# Side-chain changes in a minibinder against a Bacillaceae nucleoside deaminase

The starting design was a 76-residue minibinder that met its target, a nucleoside deaminase from Bacillaceae, with one helix and two strands. All structures and binding outcomes described here were computed, not measured.

Target: MTHDITAHAELLAVRRANEKLQPPFLEGTEMYASGQPCPMCMAAMHSANVDKIYFAYSYEDGEPYGLSSTHILEQLKKPTDQQTIEIKHVTPSDVDEHPYEMWINQS

Starting design: MSEPAFVIPKNENDEEVRRTLLKRIIEAAPSMSPEEAEEVFEELAKRTGGPYAIDRDPDGSTSVALIIRRPEEEEE

Co-folded model of the target and the binder:
Amino acid sequence: MTHDITAHAELLAVRRANEKLQPPFLEGTEMYASGQPCPMCMAAMHSANVDKIYFAYSYEDGEPYGLSSTHILEQLKKPTDQQTIEIKHVTPSDVDEHPYEMWINQS
Amino acid sequence: MSEPAFVIPKNENDEEVRRTLLKRIIEAAPSMSPEEAEEVFEELAKRTGGPYAIDRDPDGSTSVALIIRRPEEEEE
């Protein structure tokens, strides 16, 4: 997957762990990574309930080499209307019953 | 440059020794070739049961991640 910008070592490790250890969650696990995980990888670890991360090189350590995710983290901290990605909420149509309520009432 | 052979001790107190070794290995990983890193982490995976992944950063250095179970046996 040499052309996949999401194929970070941390993300791939989470995916592989889900396949082998205890899908879909990884409670009771620790990650050891050479670099500080980017925000994408951190979200994956939070979603999988990874308990602890050890890393050797921070975003600051990687900054002179173009290896820092600081800019992404700063974007994610901003309100949705202030990010460089244009984010639009498509307002749902008025309906008699909300789709989530219809889903819950099935059985 | 350090020689490749990492010795992984087999003893009853290996949790603390293992964590220290793993910290050293992830510190050294960016200096490894992809082939060296694969050899080291494949062996680590056999011993720990933990999955791993290796990637190449934009500067050409090696990036690694390994996931293992925490060695905690009693409750929390």
């Amino acid at each position: 997957m040499t052309h996949d910008i999401t194929a970070h070592a941390e993300l791939l490790a989470v995916r592989r762990a889900n396949e082998k250890l205890q899908p879909p969650f990884l409670e009771g696990t620790e990650m050891y990574a050479s670099g500080q995980p980017c925000p994408m990888c951190m979200a994956a670890m939070h979603s999988a309930n990874v308990d602890k991360i050890y890393f050797a090189y921070s975003y600051e350590d990687g900054e002179p080499y173009g290896l820092s995710s600081t800019h992404i983290l700063e974007q994610l901290k901003k309100p949705t209307d202030q990010q460089t990605i244009e984010i639009k909420h498509v307002t749902p149509s008025d309906v008699d019953e909300h789709p989530y309520e219809m889903w819950i009432n099935q059985s | 440059m350090s020689e490749p052979a990492f010795v992984i001790p087999k003893n009853e107190n290996d949790e603390e020794v293992r964590r220290t070794l793993l910290k050293r290995i992830i510190e050294a990983a960016p200096s490894m070739s992809p082939e060296e890193a694969e050899e080291v982490f494949e062996e680590l995976a056999k011993r720990t049961g933990g999955p791993y992944a290796i990637d190449r950063d934009p500067d050409g250095s090696t990036s690694v991640a390994l996931i293992i179970r925490r060695p905690e046996e009693e409750e929390e």

The binder's second strand paired with the target backbone, with V64, L66 and I68 hydrogen-bonded to target S34, Y32 and E30, respectively. Its first strand lay against the target helix spanning A9 to A17. Its first helix covered target Y32, Y54 and Y57, and binder R19 and R70 formed salt bridges with target E30 and D51, respectively. Each variant was compared with the best design up to that point, called the working design.

## 1. Position 59

Changing D to N at position 59 made the modelled interaction stronger, and the variant became the working design. Both side chains only grazed target Y65 and L67 from a binder loop. Removing a negative charge near these uncharged residues may have helped, but the contacts offered no clear explanation.

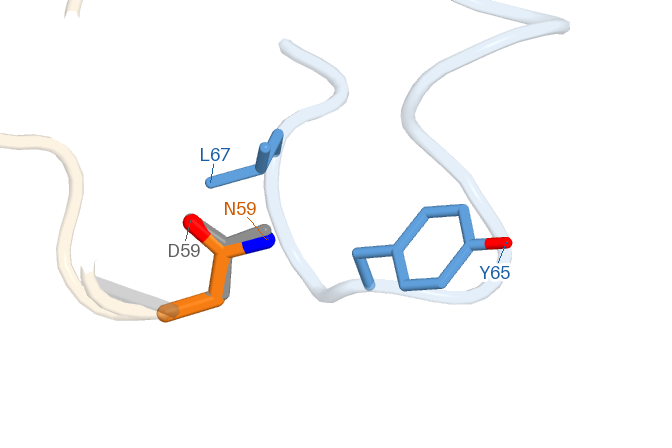
D to N at position 59 beside target Y65 and L67, with the old side chain gray, the new one orange and target residues blue. Only one of the repeated predictions is pictured each time, with dashes for its possible hydrogen bonds; only those that persist from model to model count as bonds in the text.

## 2. Positions 65 and 67

With A to G at position 65 and I to Y at position 67, the modelled interaction became much weaker. On the second strand, A65 had rested against target A9, E10 and M31, whereas G65 made only faint contacts. Y67 reached target L26 and V50 but lost the contact I67 had with T29. A flexible glycine, a bulky ring or both may have disturbed the strand's fit.

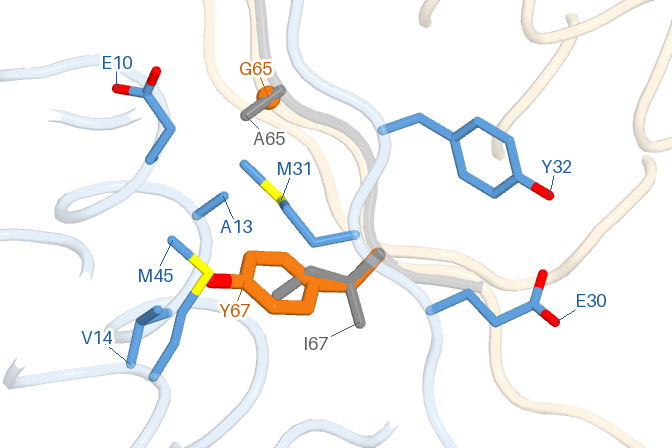
A to G at position 65 and I to Y at position 67, with target E10, A13, V14 and M31.

## 3. Positions 58 and 68

The modelled interaction weakened after P to D at position 58 and I to V at position 68. The loop proline had lain against target L67, a nonpolar contact that aspartate did not maintain. V68 kept the backbone bond to target E30 and the contact with Y32. The visible loss was therefore in the loop, although the changes were not separated.

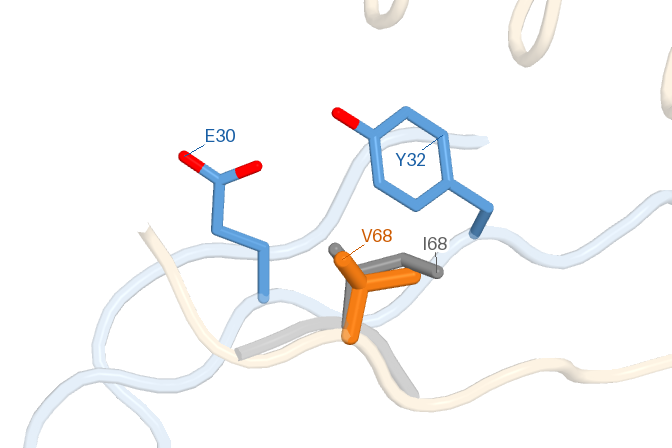
I to V at position 68, with target E30 and Y32.

## 4. Positions 26 and 69

Combining I to L at position 26 with R to S at position 69 gave a weaker modelled interaction. In the first helix, leucine still met target Y32 and A33 but exchanged F55 for S34. On the second strand, the short serine barely reached target T29, against which arginine had packed. Either loss of coverage could have mattered.

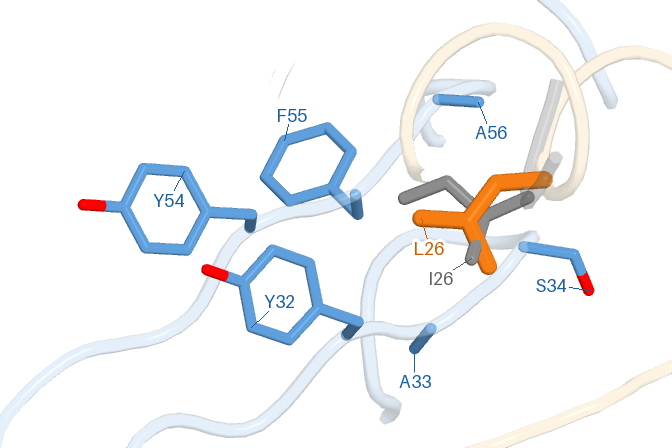
I to L at position 26, with target Y32, A33, S34 and F55.

## 5. Position 52

Y to A at position 52 weakened the modelled interaction greatly. This first-strand residue bonded to target R16 through its backbone, and alanine retained that bond. Elsewhere, binder V64 stopped packing against target S34. The ring may have supported the binder's own fold, since its direct contacts did not account for the result.

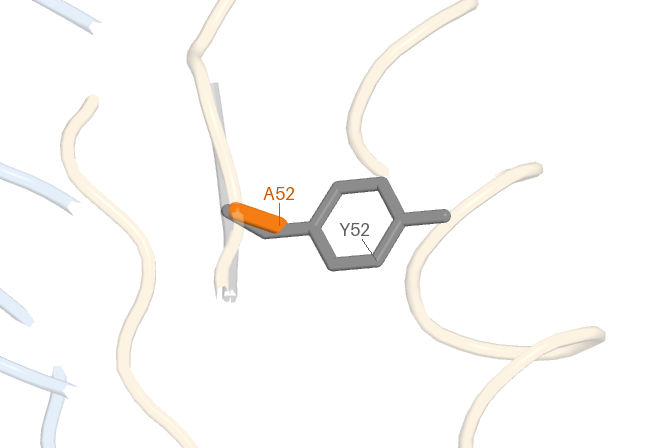
Y to A at position 52, with no target residue near enough to be drawn.

## 6. Positions 53 and 55

A to G at position 53, together with D to E at position 55, strengthened the modelled interaction. A53 had pressed against target A9, L12 and A13, which glycine only brushed. The longer E55 packed against target H8 and A9 and hydrogen-bonded to the A9 backbone, despite the nearby like charge of target E10. Less bulk and greater reach may together have seated the first strand better. Both changes entered the working design.

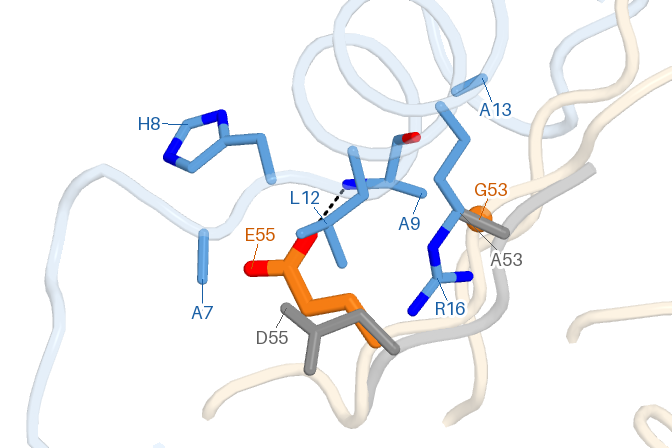
A to G at position 53 and D to E at position 55, with target H8, A9, L12 and A13.

## 7. Position 53

A much weaker modelled interaction followed G to V at position 53. Valine packed against target A9, L12, A13 and R16, all barely contacted by glycine, but binder R19 lost its hold on target E30 and Y32. The gap beside the target helix probably admitted glycine or alanine more easily than a branched side chain.

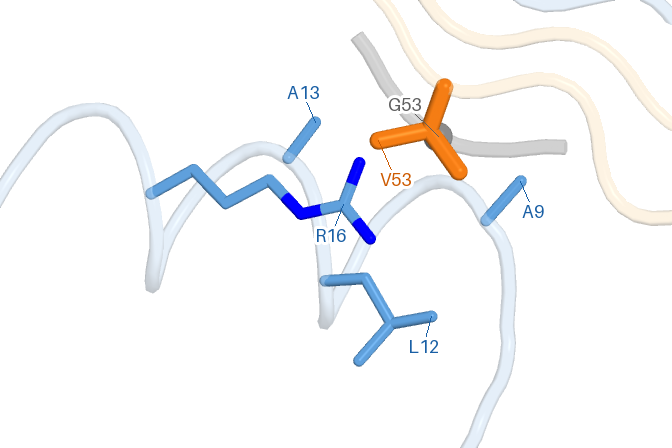
G to V at position 53, with target A9, L12, A13 and R16.

## 8. Position 52

Y to A at position 52, now in the updated working design, again made the modelled interaction far weaker. The backbone bond to target R16 persisted and no other contact was lost, consistent with an indirect, structural role for tyrosine.

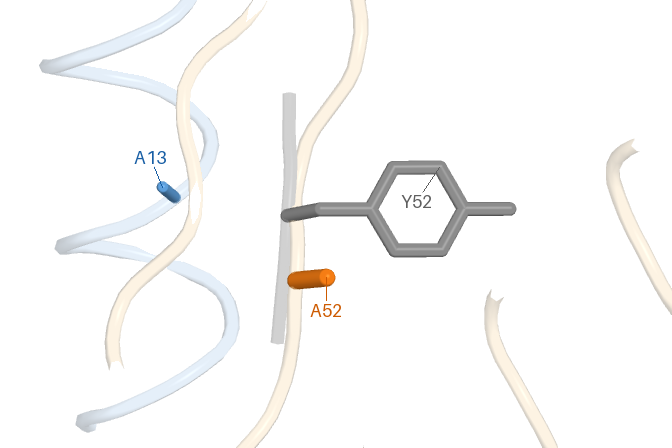
Y to A at position 52, with target A13.

## 9. Positions 22 and 71

The variant carrying L to M at position 22 and P to A at position 71 had a much weaker modelled interaction. Methionine met target Y32 as leucine had, and position 71, beyond the second strand, made no lasting contact either way. Binder N59 lost target L67, and binder R70 lost a salt bridge to target E30. Neither changed residue's contacts explained the large effect.

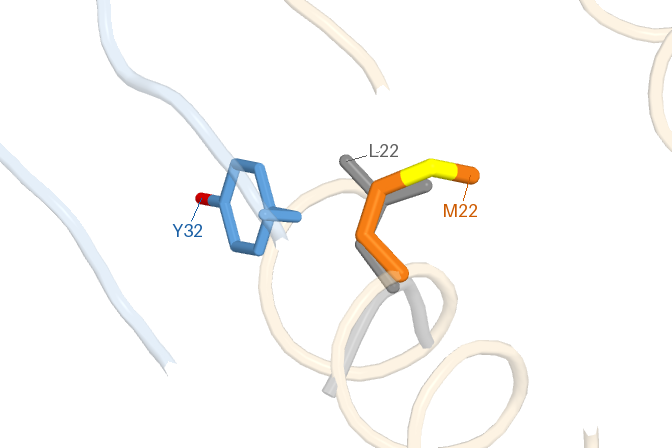
L to M at position 22, with target Y32.

## 10. Positions 25 and 26

Changing I to V at both positions 25 and 26 sharply weakened the modelled interaction. I26 had covered target Y32, A33, S34, F55 and A56, whereas V26 packed only against Y57. Position 25, previously clear of the target, now met Y32. Binder R18 also replaced R19 against that ring, suggesting that the first helix had shifted.

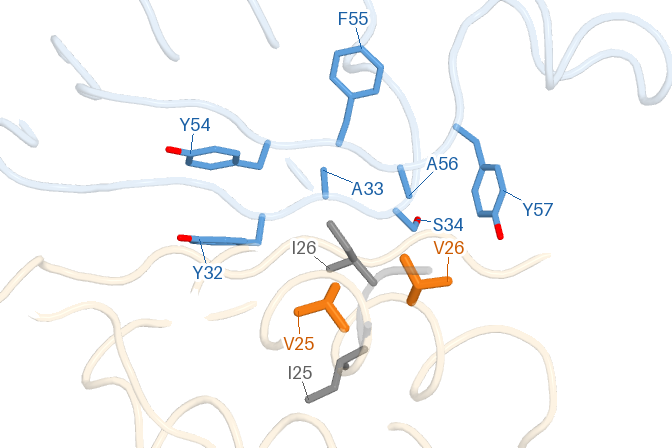
I to V at positions 25 and 26, with target Y32, A33, F55 and Y57.

## 11. Positions 25 and 51

Pairing I to V at position 25 with P to A at position 51 made the modelled interaction stronger, and both were carried into the working design. Position 25 stayed off the target, while A51 met target R16 and A17 as proline had. A few contacts disappeared, including the salt bridge from binder R70 to target E30. Alanine may have relaxed the start of the first strand, but the contacts did not explain the gain.

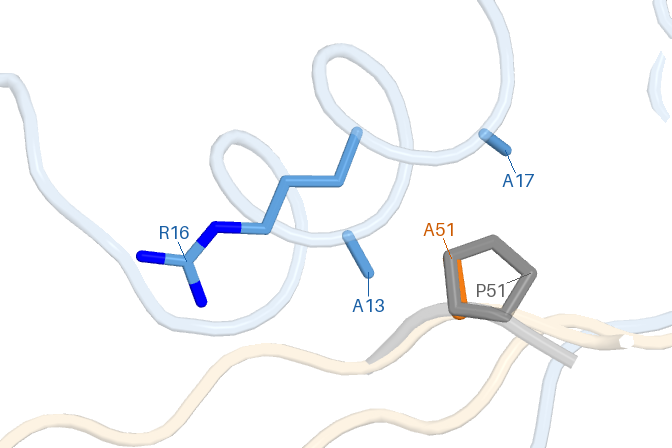
P to A at position 51, with target A13, R16 and A17.

## 12. Positions 23 and 26

The modelled interaction was far weaker with K to R at position 23 and I to V at position 26. Arginine lost lysine's contact with target Y54. V26 again left the patch around target Y32 and F55 for Y57, and binder R18 took over from R19 at Y32. Valine may have been too short to hold the helix in place.

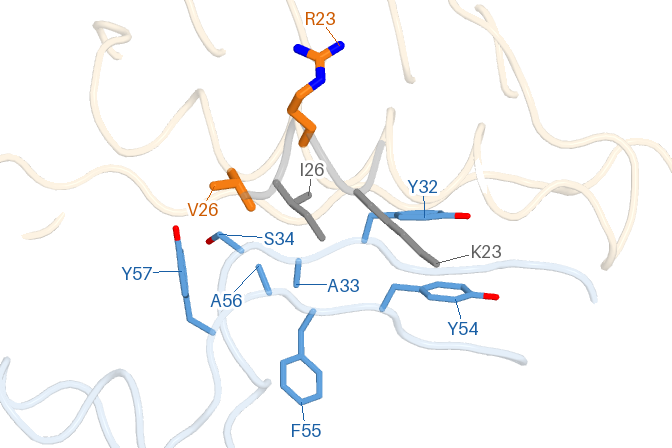
K to R at position 23 and I to V at position 26, with target Y32, Y54, F55 and Y57.

## 13. Positions 52 and 63

Y to A at position 52 with S to N at position 63 left the modelled interaction much weaker. The backbone bond to target R16 survived, and position 63 on the second strand still only skimmed target A9 and S34. Binder P58 lost target L67. Given its earlier effects alone, the alanine was the likelier cause.

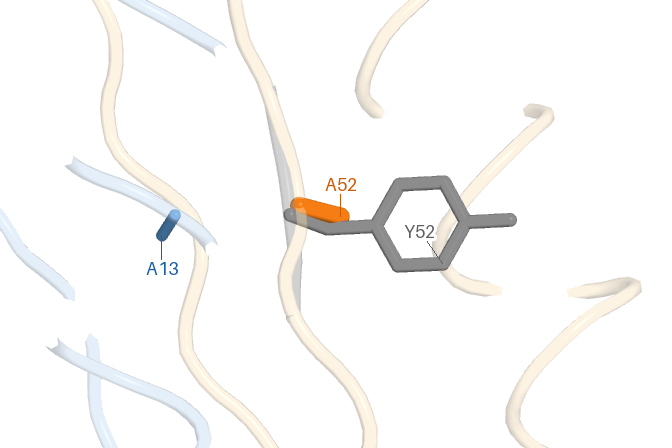
Y to A at position 52, with target A13.

## 14. Positions 22 and 74

L to M at position 22 and E to L at position 74 produced a large weakening of the modelled interaction. Methionine extended beyond target Y32 to Y54, F55 and A56, while position 74 remained away from the interface. Binder R18 replaced R19 at target Y32 and Y54, so the extra contacts may have reflected a displaced helix.

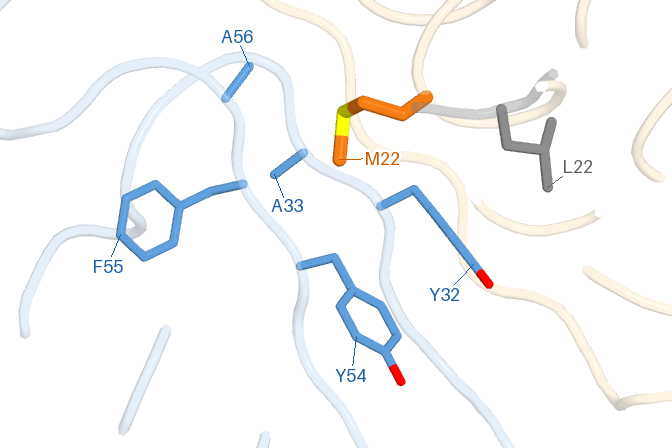
L to M at position 22, with target Y32, Y54, F55 and A56.

## 15. Positions 52 and 69

After Y to F at position 52 and R to V at position 69, the modelled interaction grew far weaker. F52 kept the backbone bond to target R16, and V69 packed against target L21, which arginine had only grazed. Binder R19 again gave way to R18. The tyrosine hydroxyl or the arginine may have mattered, but this variant could not distinguish them.

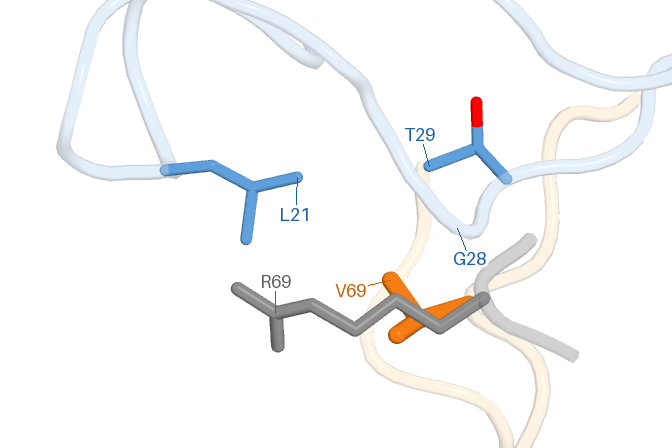
R to V at position 69, with target L21, G28 and T29.

## 16. Positions 65 and 69

A to P at position 65 combined with R to Q at position 69 greatly weakened the modelled interaction. P65 retained alanine's contacts with target A9, E10, M31 and A33, and Q69 settled against target L21. Binder R19 lost target Y32 and Y54. Proline lacks a backbone NH and may have distorted the strand, although its effect was not isolated.

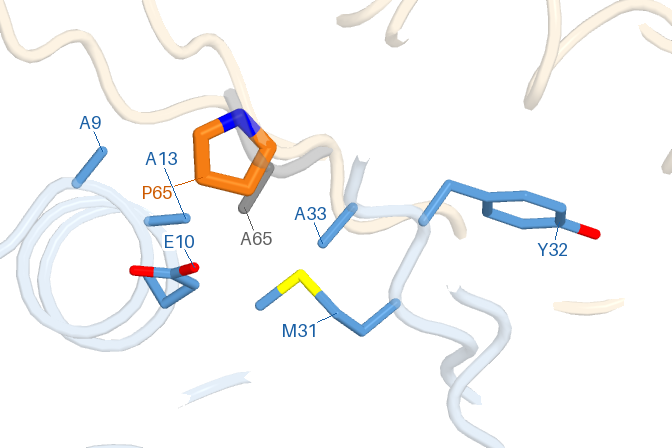
A to P at position 65, with target A9, E10, M31 and A33.

## 17. Positions 26 and 59

A far weaker modelled interaction resulted from I to V at position 26 and N to D at position 59. V26 moved from the nonpolar patch to target S34 and Y57, with binder R18 once more replacing R19. Restoring aspartate undid the first variant's change and removed the contact N59 now made with target L67. Both probably contributed.

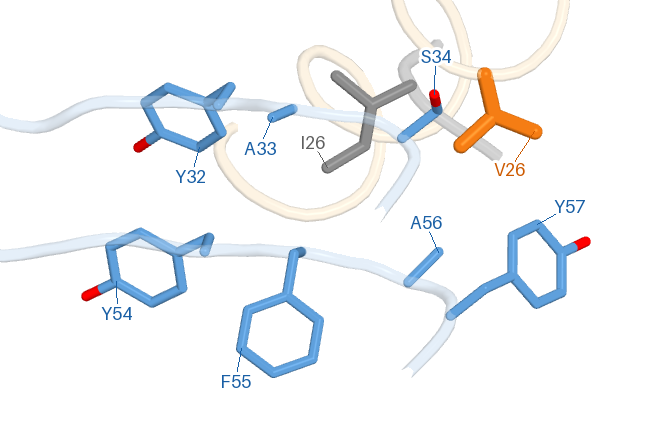
I to V at position 26, with target Y32, S34, F55 and Y57.

## 18. Position 73

E to N at position 73 left the modelled interaction essentially unchanged, and the working design was retained. Neither residue, in the binder's terminal helix, made lasting contact with the target, which probably explains why the charge mattered little.

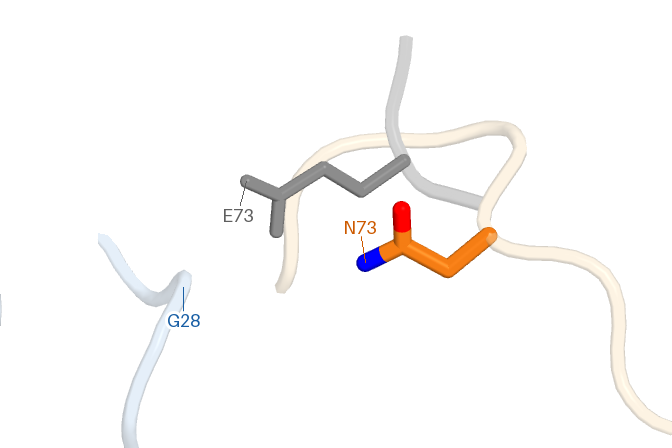
E to N at position 73, with target G28.

## The resulting design and the target's preferences

The best design carried I to V at position 25, P to A at position 51, A to G at position 53, D to E at position 55 and D to N at position 59. Its modelled interaction was much stronger than that of the starting design, and its interface was predicted with confidence.

Final design: MSEPAFVIPKNENDEEVRRTLLKRVIEAAPSMSPEEAEEVFEELAKRTGGAYGIERDPNGSTSVALIIRRPEEEEE

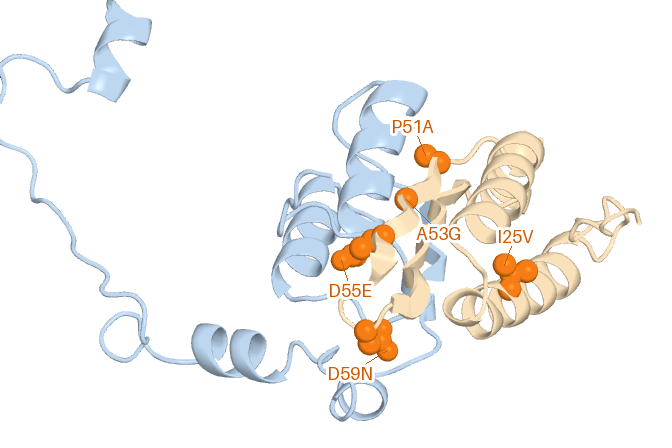
The final complex, with the target pale blue, the binder pale orange and side chains that differ from the start as orange spheres.

The predictions favored a binder strand paired with the backbone of target E30, Y32 and S34, with a small A65 and an aliphatic I67 against the target surface around M31. Along the target helix, they favored glycine at binder position 53 combined with a glutamate at 55 long enough to reach the backbone of target A9. Near target L67, they favored binder P58 and a neutral N59 over aspartates.

In the first helix, the preferred arrangement placed binder I26 on target Y32, A33, F55 and A56, with binder L22 on Y32, K23 on Y54 and R19 across both rings. Binder Y52 was also favored, although its only steady target contact came through the backbone.

The clearest changes to avoid, according to the predictions, were alanine at binder position 52 and valine at 53. Valine or leucine at 26, methionine at 22, glycine or proline at 65, tyrosine at 67 and replacements of R69 appeared only in variants predicted to be weaker, though always alongside another change. Added contacts did not secure a stronger modelled interaction, and every variant that pulled binder R19 off target Y32 altogether was predicted to be much weaker.